Designing a minibinder for an intracellular proteinase inhibitor

The target is an intracellular proteinase inhibitor from Salisediminibacterium halotolerans, or possibly one domain of it. The site combines a loop, the strand it runs into, and neighboring strands, and the binder is an 87-residue miniprotein.

Target sequence: MRRLLDLVILTFFLTACGEAEENYEKQKSGTLEHEGLLMETKIEHRDDETEISIQVTNKSDHPESFTISDGHAFDIRLLDEKGNVQYDFAEGKMFTQAVITEELESDETHEWTETLPADVYRNEKIAAAEVTVRIDEWRGNAVTDDDLRIEKPWDL

Starting binder: QEFLSPEEERRLFDEMIDLMIEEGIDVEVDRERREAILDLNREQREKMRRIHERFGVDMSGVPPSKIIYQMGPDFLVEIERRLRRRQ

Modelled complex:
């Protein structure tokens, strides 16, 4: 009885360790794939600003389309070491009601670029950027914010 | 929740369209649907950004592309509120 319980606990622990290591590698690489859509985030720090690049690439073997229902196509949140939000891109903003429909050929990429002035983060202990792509549908299925969200180390 | 009359909605929609036309942006307008179809090149997208900045409306998610710009009642109410604050 006790040996079977120990084996189950160890198996669960080993599985949890494997998933944590995979999530860490994905966070460091800044990539995520959802149903053949590859999301990539790159952070480039400069003297007085940081550029965040957000890309989505169609990894399927045929053209696909997506629709974004308004101008709020992405979110960026800067998190401190405790996970508290120190900067929220969407805070206090209103977005256009521009419906965007994009068709991506196989291996075609769509990119957003946002530049954050250093005043946004310089006086904070930022540990990570949480980046979200907000797509309504992909391949006929609803997409939620959790499906296309990457937490990438800030490394500054 | 604030409500606009149909005439006020149309006027605000027309004012937004007029701003775009003044900047030289080609706009295909459907007044019944309160939609604008635009095919933005890079320069025109930047002009759109500057127009919307006046109202505190962010366009970072809108690339130089073909778009359907839908100005629904809730959007127009908020635009009107921001126009009042800027006076």
């Amino acid at each position: 009885m006790r040996r079977l319980l120990d084996l189950v606990i160890l198996t669960f622990f080993l599985t949890a360790c494997g998933e944590a290591e995979e999530n860490y590698e994905k966070q460091k690489s800044g990539t995520l794939e959802h149903e053949g859509l590859l999301m990539e985030t790159k952070i480039e720090h400069r003297d007085d600003e940081t550029e965040i690049s957000i890309q989505v690439t169609n990894k399927s073997d045929h053209p696909e389309s997506f629709t974004i229902s308004d101008g709020h196509a992405f979110d960026i949140r800067l998190l401190d070491e405790k996970g508290n939000v120190q900067y929220d891109f969407a805070e206090g903003k209103m977005f256009t009601q521009a419906v965007i429909t994009e068709e991506l050929e196989s291996d075609e990429t769509h990119e957003w670029t946002e530049t954050l002035p250093a005043d946004v983060y310089r006086n904070e202990k930022i540990a990570a950027a949480e980046v979200t792509v907000r797509i309504d549908e992909w391949r006929g299925n609803a997409v939620t914010d959790d499906d296309l969200r990457i937490e990438k180390p800030w490394d500054l | 929740q604030e409500f606009l009359s149909p005439e006020e909605e149309r006027r605000l929609f027309d004012e937004m369209i007029d701003l775009m036309i003044e900047e030289g942006i080609d706009v295909e307008v459907d007044r019944e649907r309160r939609e604008a179809i635009l095919d933005l090149n890079r320069e025109q997208r930047e002009k759109m950004r500057r127009i919307h900045e006046r109202f505190g409306v962010d366009m970072s998610g809108v690339p130089p592309s073909k778009i359907i710009y839908q100005m629904g009642p809730d959007f127009l109410v908020e635009i009107e509120r921001r126009l009042r604050r800027r006076q």

All structures and outcomes here are computational predictions, with no experiment to confirm them. Each candidate carries binder mutations made on the current lead, initially the starting design, and is compared with it.

1. What happens with Glu78→Ile, where the third helix rests against target Met94? The result is a large predicted loss, and the model cannot place the binder reliably. Isoleucine might seem a natural partner for methionine, but it branches near the backbone, which may suit this helix poorly, and it gives up a charge.

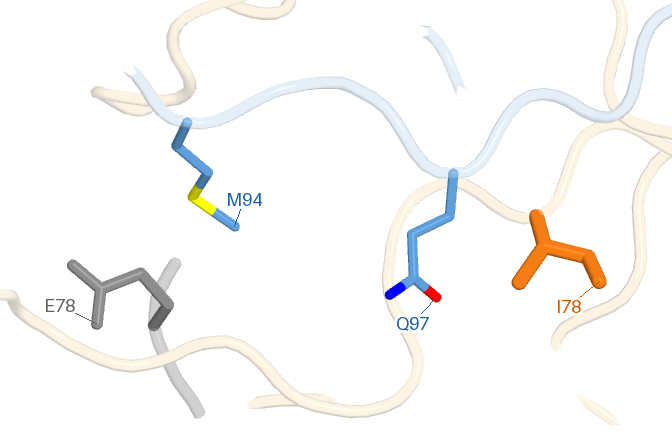
Glu78→Ile, overlaid on the earlier pose near Met94 and Gln97, with the old side chain gray, the new one orange and target residues blue. Throughout, dashed lines are the polar contacts of just the one model drawn; the text follows the consensus of the predictions, so the two can differ.

2. How do Val27→Ala, Tyr69→Phe and Ile79→Leu fare together? Loop residue Val27 has no lasting target contact, Tyr69 in the third strand lies against target Thr96, Gln97 and Ala98, and helical Ile79 meets target Met94. Predicted binding is stronger, and this becomes the current lead. Ala27 stays clear, Phe69 only grazes the target, and Leu79 keeps Met94. Binder Ser60 loses its hydrogen bond to target Glu114, but new ones link binder His52 and Asp58 to target Thr96, and binder Arg82 to target Gly92. These may explain the gain, though no single mutation can be credited.

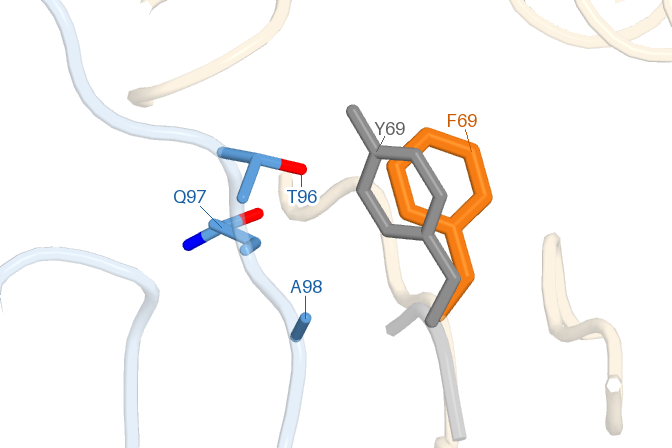
Tyr69→Phe beside target Thr96, Gln97 and Ala98.

3. What does Pro63→Leu do to a loop position touching target Ile100, Glu102 and His110? It outperforms in silico and is carried forward. Leu63 keeps His110 and trades the other two for target Trp112. Its longer, flexible hydrocarbon side chain probably fits well against those rings.

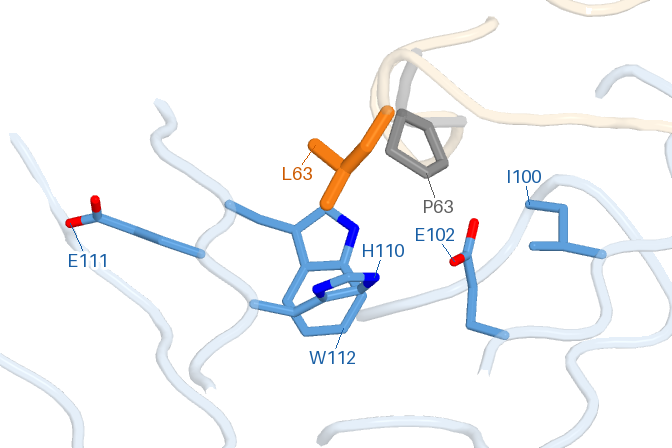
Pro63→Leu among target Ile100, Glu102, His110 and Trp112.

4. What comes of Ser60→Tyr, Ile67→Leu and Glu78→Val? Loop residue Ser60 touches target Phe74, strand residue Ile67 covers target Ala98 and Ile100, and Glu78 meets target Met94. Predicted binding is much weaker, with no dependable docking arrangement. Valine branches like the isoleucine tried at 78, but either other mutation could also contribute.

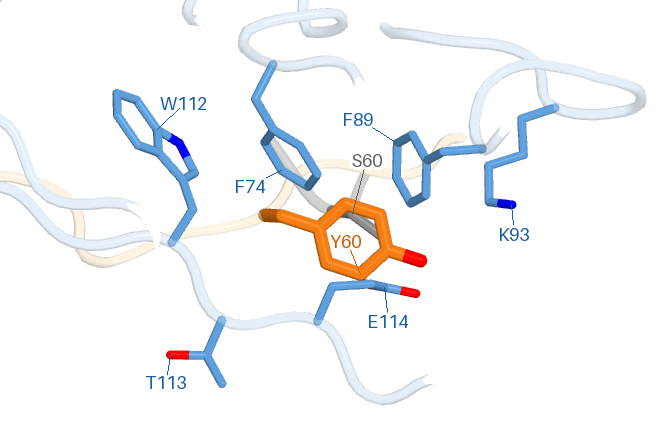
Ser60→Tyr near target Phe74, Trp112 and Glu114.

5. And Val57→Lys, Met59→Tyr and Arg82→Gly? In the loop, Val57 nestles against target Met94, Phe95 and Thr96, and Met59 against Thr96, while helical Arg82 touches Met94 and hydrogen-bonds to the target's Gly92 backbone. A large predicted loss follows, leaving the binder's placement uncertain. Charge at a greasy contact, added bulk and a helix-weakening glycine are all plausible causes.

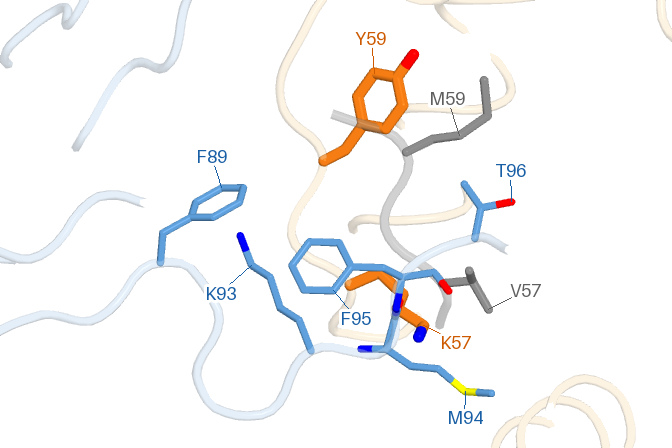
Val57→Lys and Met59→Tyr, overlaid on the earlier pose near target Met94, Phe95 and Thr96.

6. Does Ser65→Gly matter, at a strand position that only brushes target Ile100 and Glu102? It brings a predicted gain and becomes the current lead. Gly65 grazes just Glu102, and binder Val62 leaves Ile100. The contacts do not explain the improvement, though added backbone freedom might.

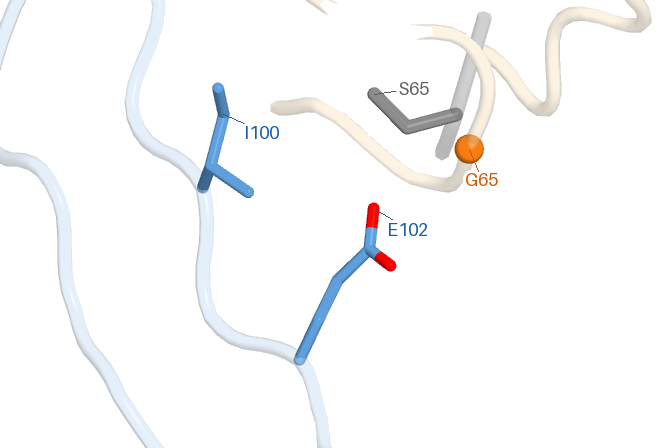
Ser65→Gly beside target Ile100 and Glu102.

7. What follows from Gln70→Asn, Phe75→Leu and Leu79→Phe? Gln70 pairs its backbone with target Gln97; on the helix, Phe75 touches target Met94 and Gln97, and Leu79 touches Met94. The candidate underperforms badly in silico. Asn70 keeps the pairing, but Leu75 retains only Met94 and Phe79 loses steady contact. The hydrogen bonds from binder Asp58 to target Thr96 and binder Arg82 to target Gly92 also disappear, suggesting that the reshaped helix face sits less well.

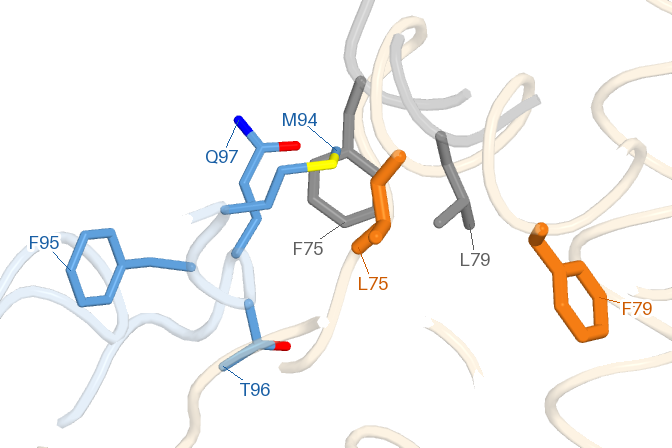
Phe75→Leu and Leu79→Phe near target Met94 and Gln97.

8. How does Phe69→Lys play out, where the ring lightly touches target Thr96, Gln97 and Ala98? Predicted binding is far weaker. Lys69 hydrogen-bonds to Thr96, but binder His52 no longer nestles against that residue. The ring may support neighboring side chains in a way that a flexible, charged chain cannot.

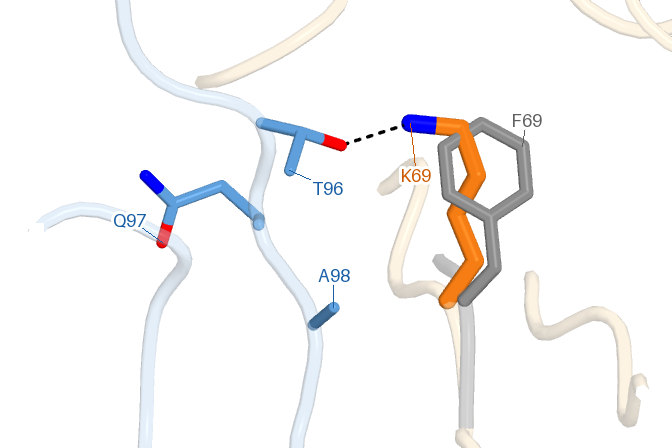
Phe69→Lys beside target Thr96, Gln97 and Ala98.

9. What about Ile67→Leu, Phe69→Tyr and Arg82→Leu? Ile67 contacts target Ile100, Phe69 skims the target strand, and Arg82 reaches target Gly92 and Met94. Together they give a large predicted loss. Leu67 keeps Ile100 and Tyr69 meets target Ala98, but Leu82 and binder Leu79 both fall out of contact. The hydrogen bonds from binder His52 and Asp58 to target Thr96 also go. A looser hold on the target loop is a likely cause, although the mutations cannot be separated.

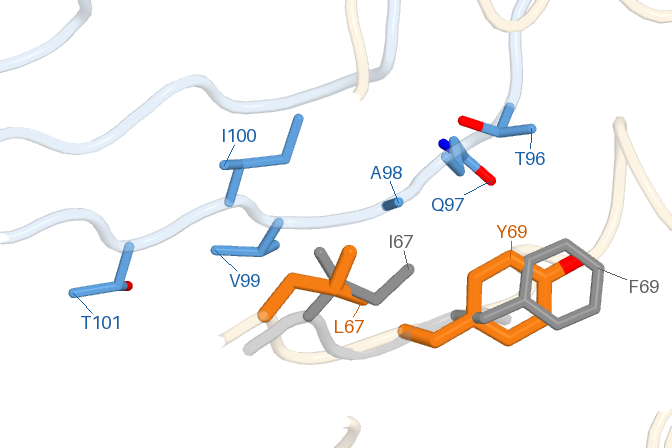
Ile67→Leu and Phe69→Tyr along target Thr96 to Ile100.

10. Where do Ile68→Leu, Gln70→Asp and Phe75→Leu lead? Ile68 and Gln70 pair their backbones with target Val99 and Gln97 respectively, while Phe75 covers Met94 and Gln97. In silico, this candidate falls far behind. Leu68 stays paired and Leu75 adds target Thr96 to its contacts, but Asp70 only grazes Gln97. Binder Gly72 and Arg82 lose their hydrogen bonds too. Aspartate is a poor strand former and may fray the pairing, though it was not tried alone.

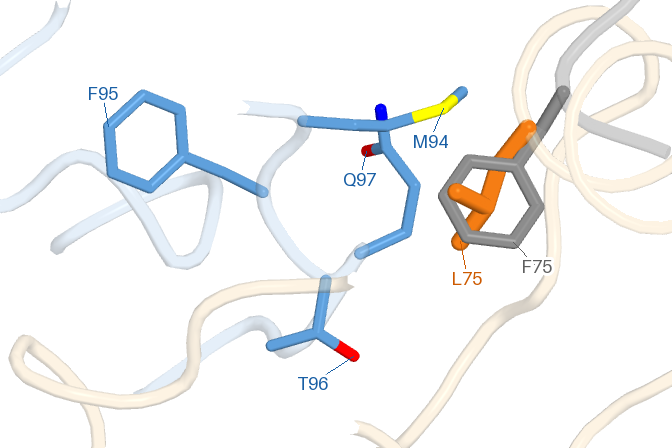
Phe75→Leu near target Met94, Thr96 and Gln97.

11. What is the effect of Met59→Phe, Gly72→Val and Leu79→Met? Met59 touches target Thr96, loop residue Gly72 makes a backbone hydrogen bond to target Gln97, and Leu79 meets target Met94. Predicted binding weakens sharply. Phe59 loses contact, Val72 touches Gln97 without the bond, and Met79 scarcely reaches Met94. Binder His52 and Asp58 also lose their bonds to Thr96, so the new shapes may collectively displace the loop.

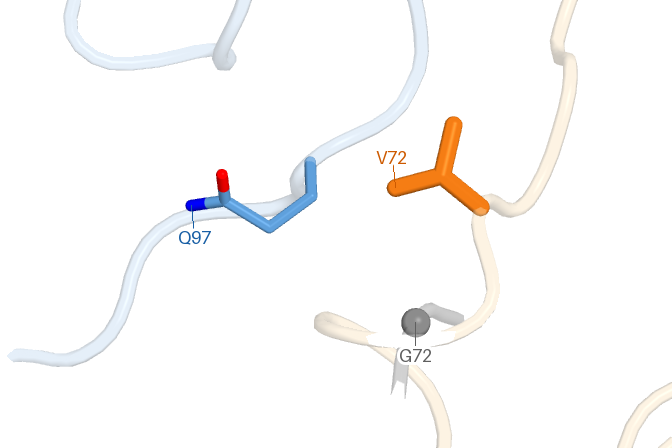
Gly72→Val beside target Gln97.

12. How do Pro64→Thr, Glu78→Lys and Arg82→Phe compare? Loop residue Pro64 brushes target Glu102, both helix residues touch target Met94, and Arg82 also bonds to target Gly92. The predicted loss is large. Thr64 and Lys78 keep similar contacts, but Phe82 has none that last, and binder Phe75 and Leu79 leave Met94. The helix may be shifting without arginine's tether, or because of the charge reversal at 78.

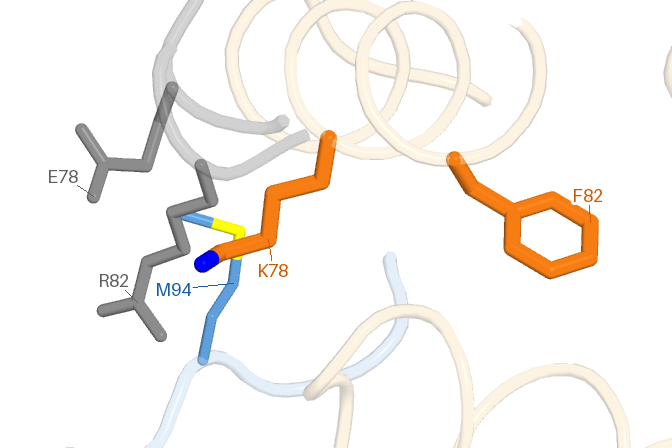
Arg82→Phe and Glu78→Lys near target Met94, with the old binder overlaid on the new pose.

13. What does Phe69→Pro do at the strand position skimming target Thr96 to Ala98? It underperforms severely in silico, and no reliable complex emerges. Proline removes the aromatic ring and a backbone hydrogen-bond donor, probably distorting the strand between the two residues that pair with the target.

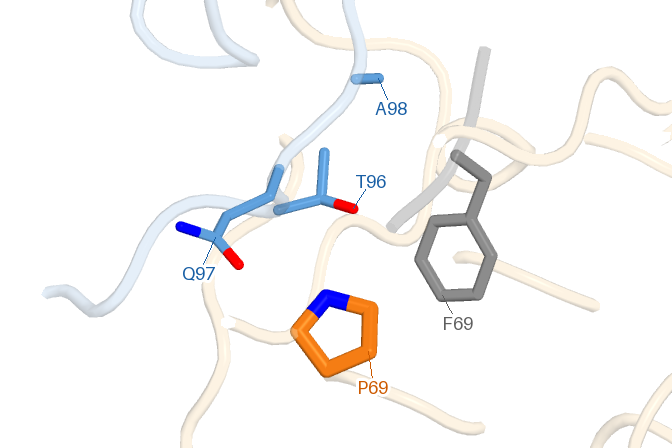
Phe69→Pro, overlaid on the earlier pose near target Thr96, Gln97 and Ala98.

14. What happens with Leu63→Tyr, where leucine lies against target His110 and Trp112? Predicted binding is weaker. Tyr63 keeps His110 but exchanges Trp112 for target Glu111, while binder Val62 returns to target Ile100. The larger, stiffer side chain seems unable to settle against the tryptophan.

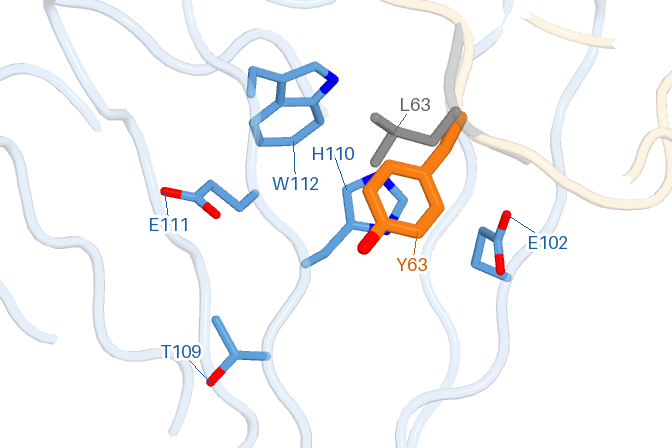
Leu63→Tyr near target His110, Glu111 and Trp112.

15. And Leu63→Pro, at that same contact with target His110 and Trp112? This gives a predicted loss. Pro63 touches His110 and target Ile100, which binder Val62 also regains, but misses Trp112. Of the three residues tried here only leucine reaches the tryptophan, which plausibly explains its advantage.

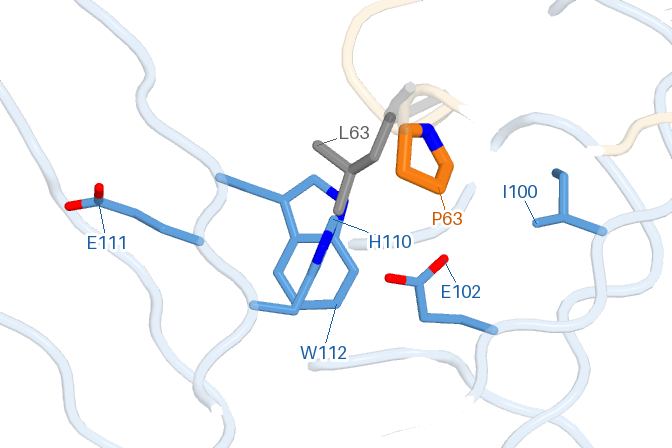
Leu63→Pro among target Ile100, His110 and Trp112.

The best design is candidate 6, carrying Val27→Ala, Pro63→Leu, Ser65→Gly, Tyr69→Phe and Ile79→Leu. Its interface is confidently modelled, and its predicted binding is much stronger than the starting design's.

Final binder: QEFLSPEEERRLFDEMIDLMIEEGIDAEVDRERREAILDLNREQREKMRRIHERFGVDMSGVLPGKIIFQMGPDFLVELERRLRRRQ

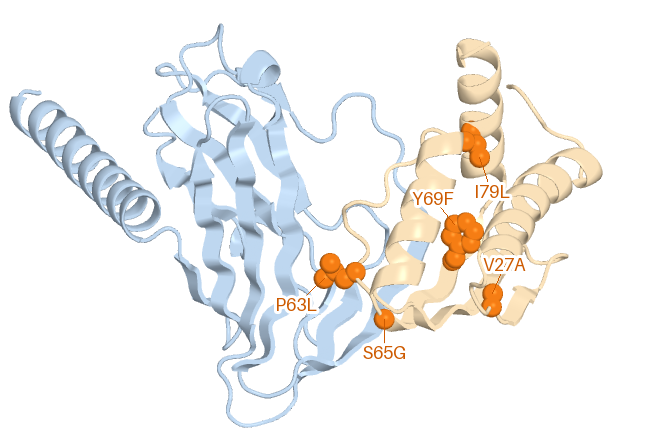
The final complex, with the target pale blue, the binder pale orange and side chains that differ from the start as orange spheres.

The predictions favor a binder that pairs a strand with target Gln97 and Val99, through the backbones of binder Gln70 and Ile68, with Phe69 between them and Ile67 against target Ile100. They favor surrounding target Met94 with binder Val57, Phe75, Leu79 and the long side chains of Glu78 and Arg82, the last also bonding to target Gly92. Target Thr96 takes hydrogen bonds from binder His52 and Asp58, and Asp58 forms a salt bridge with target Lys93. Target His110 and Trp112 suit leucine at binder position 63, and glycine is preferred to serine at 65.

Single mutations argue against isoleucine at binder position 78, lysine or proline at 69, and tyrosine or proline at 63. Aromatic residues at 59, 79 or 82, leucine at 75 and replacements for Gln70 or Gly72 also warrant caution, though those predicted losses came only in combinations.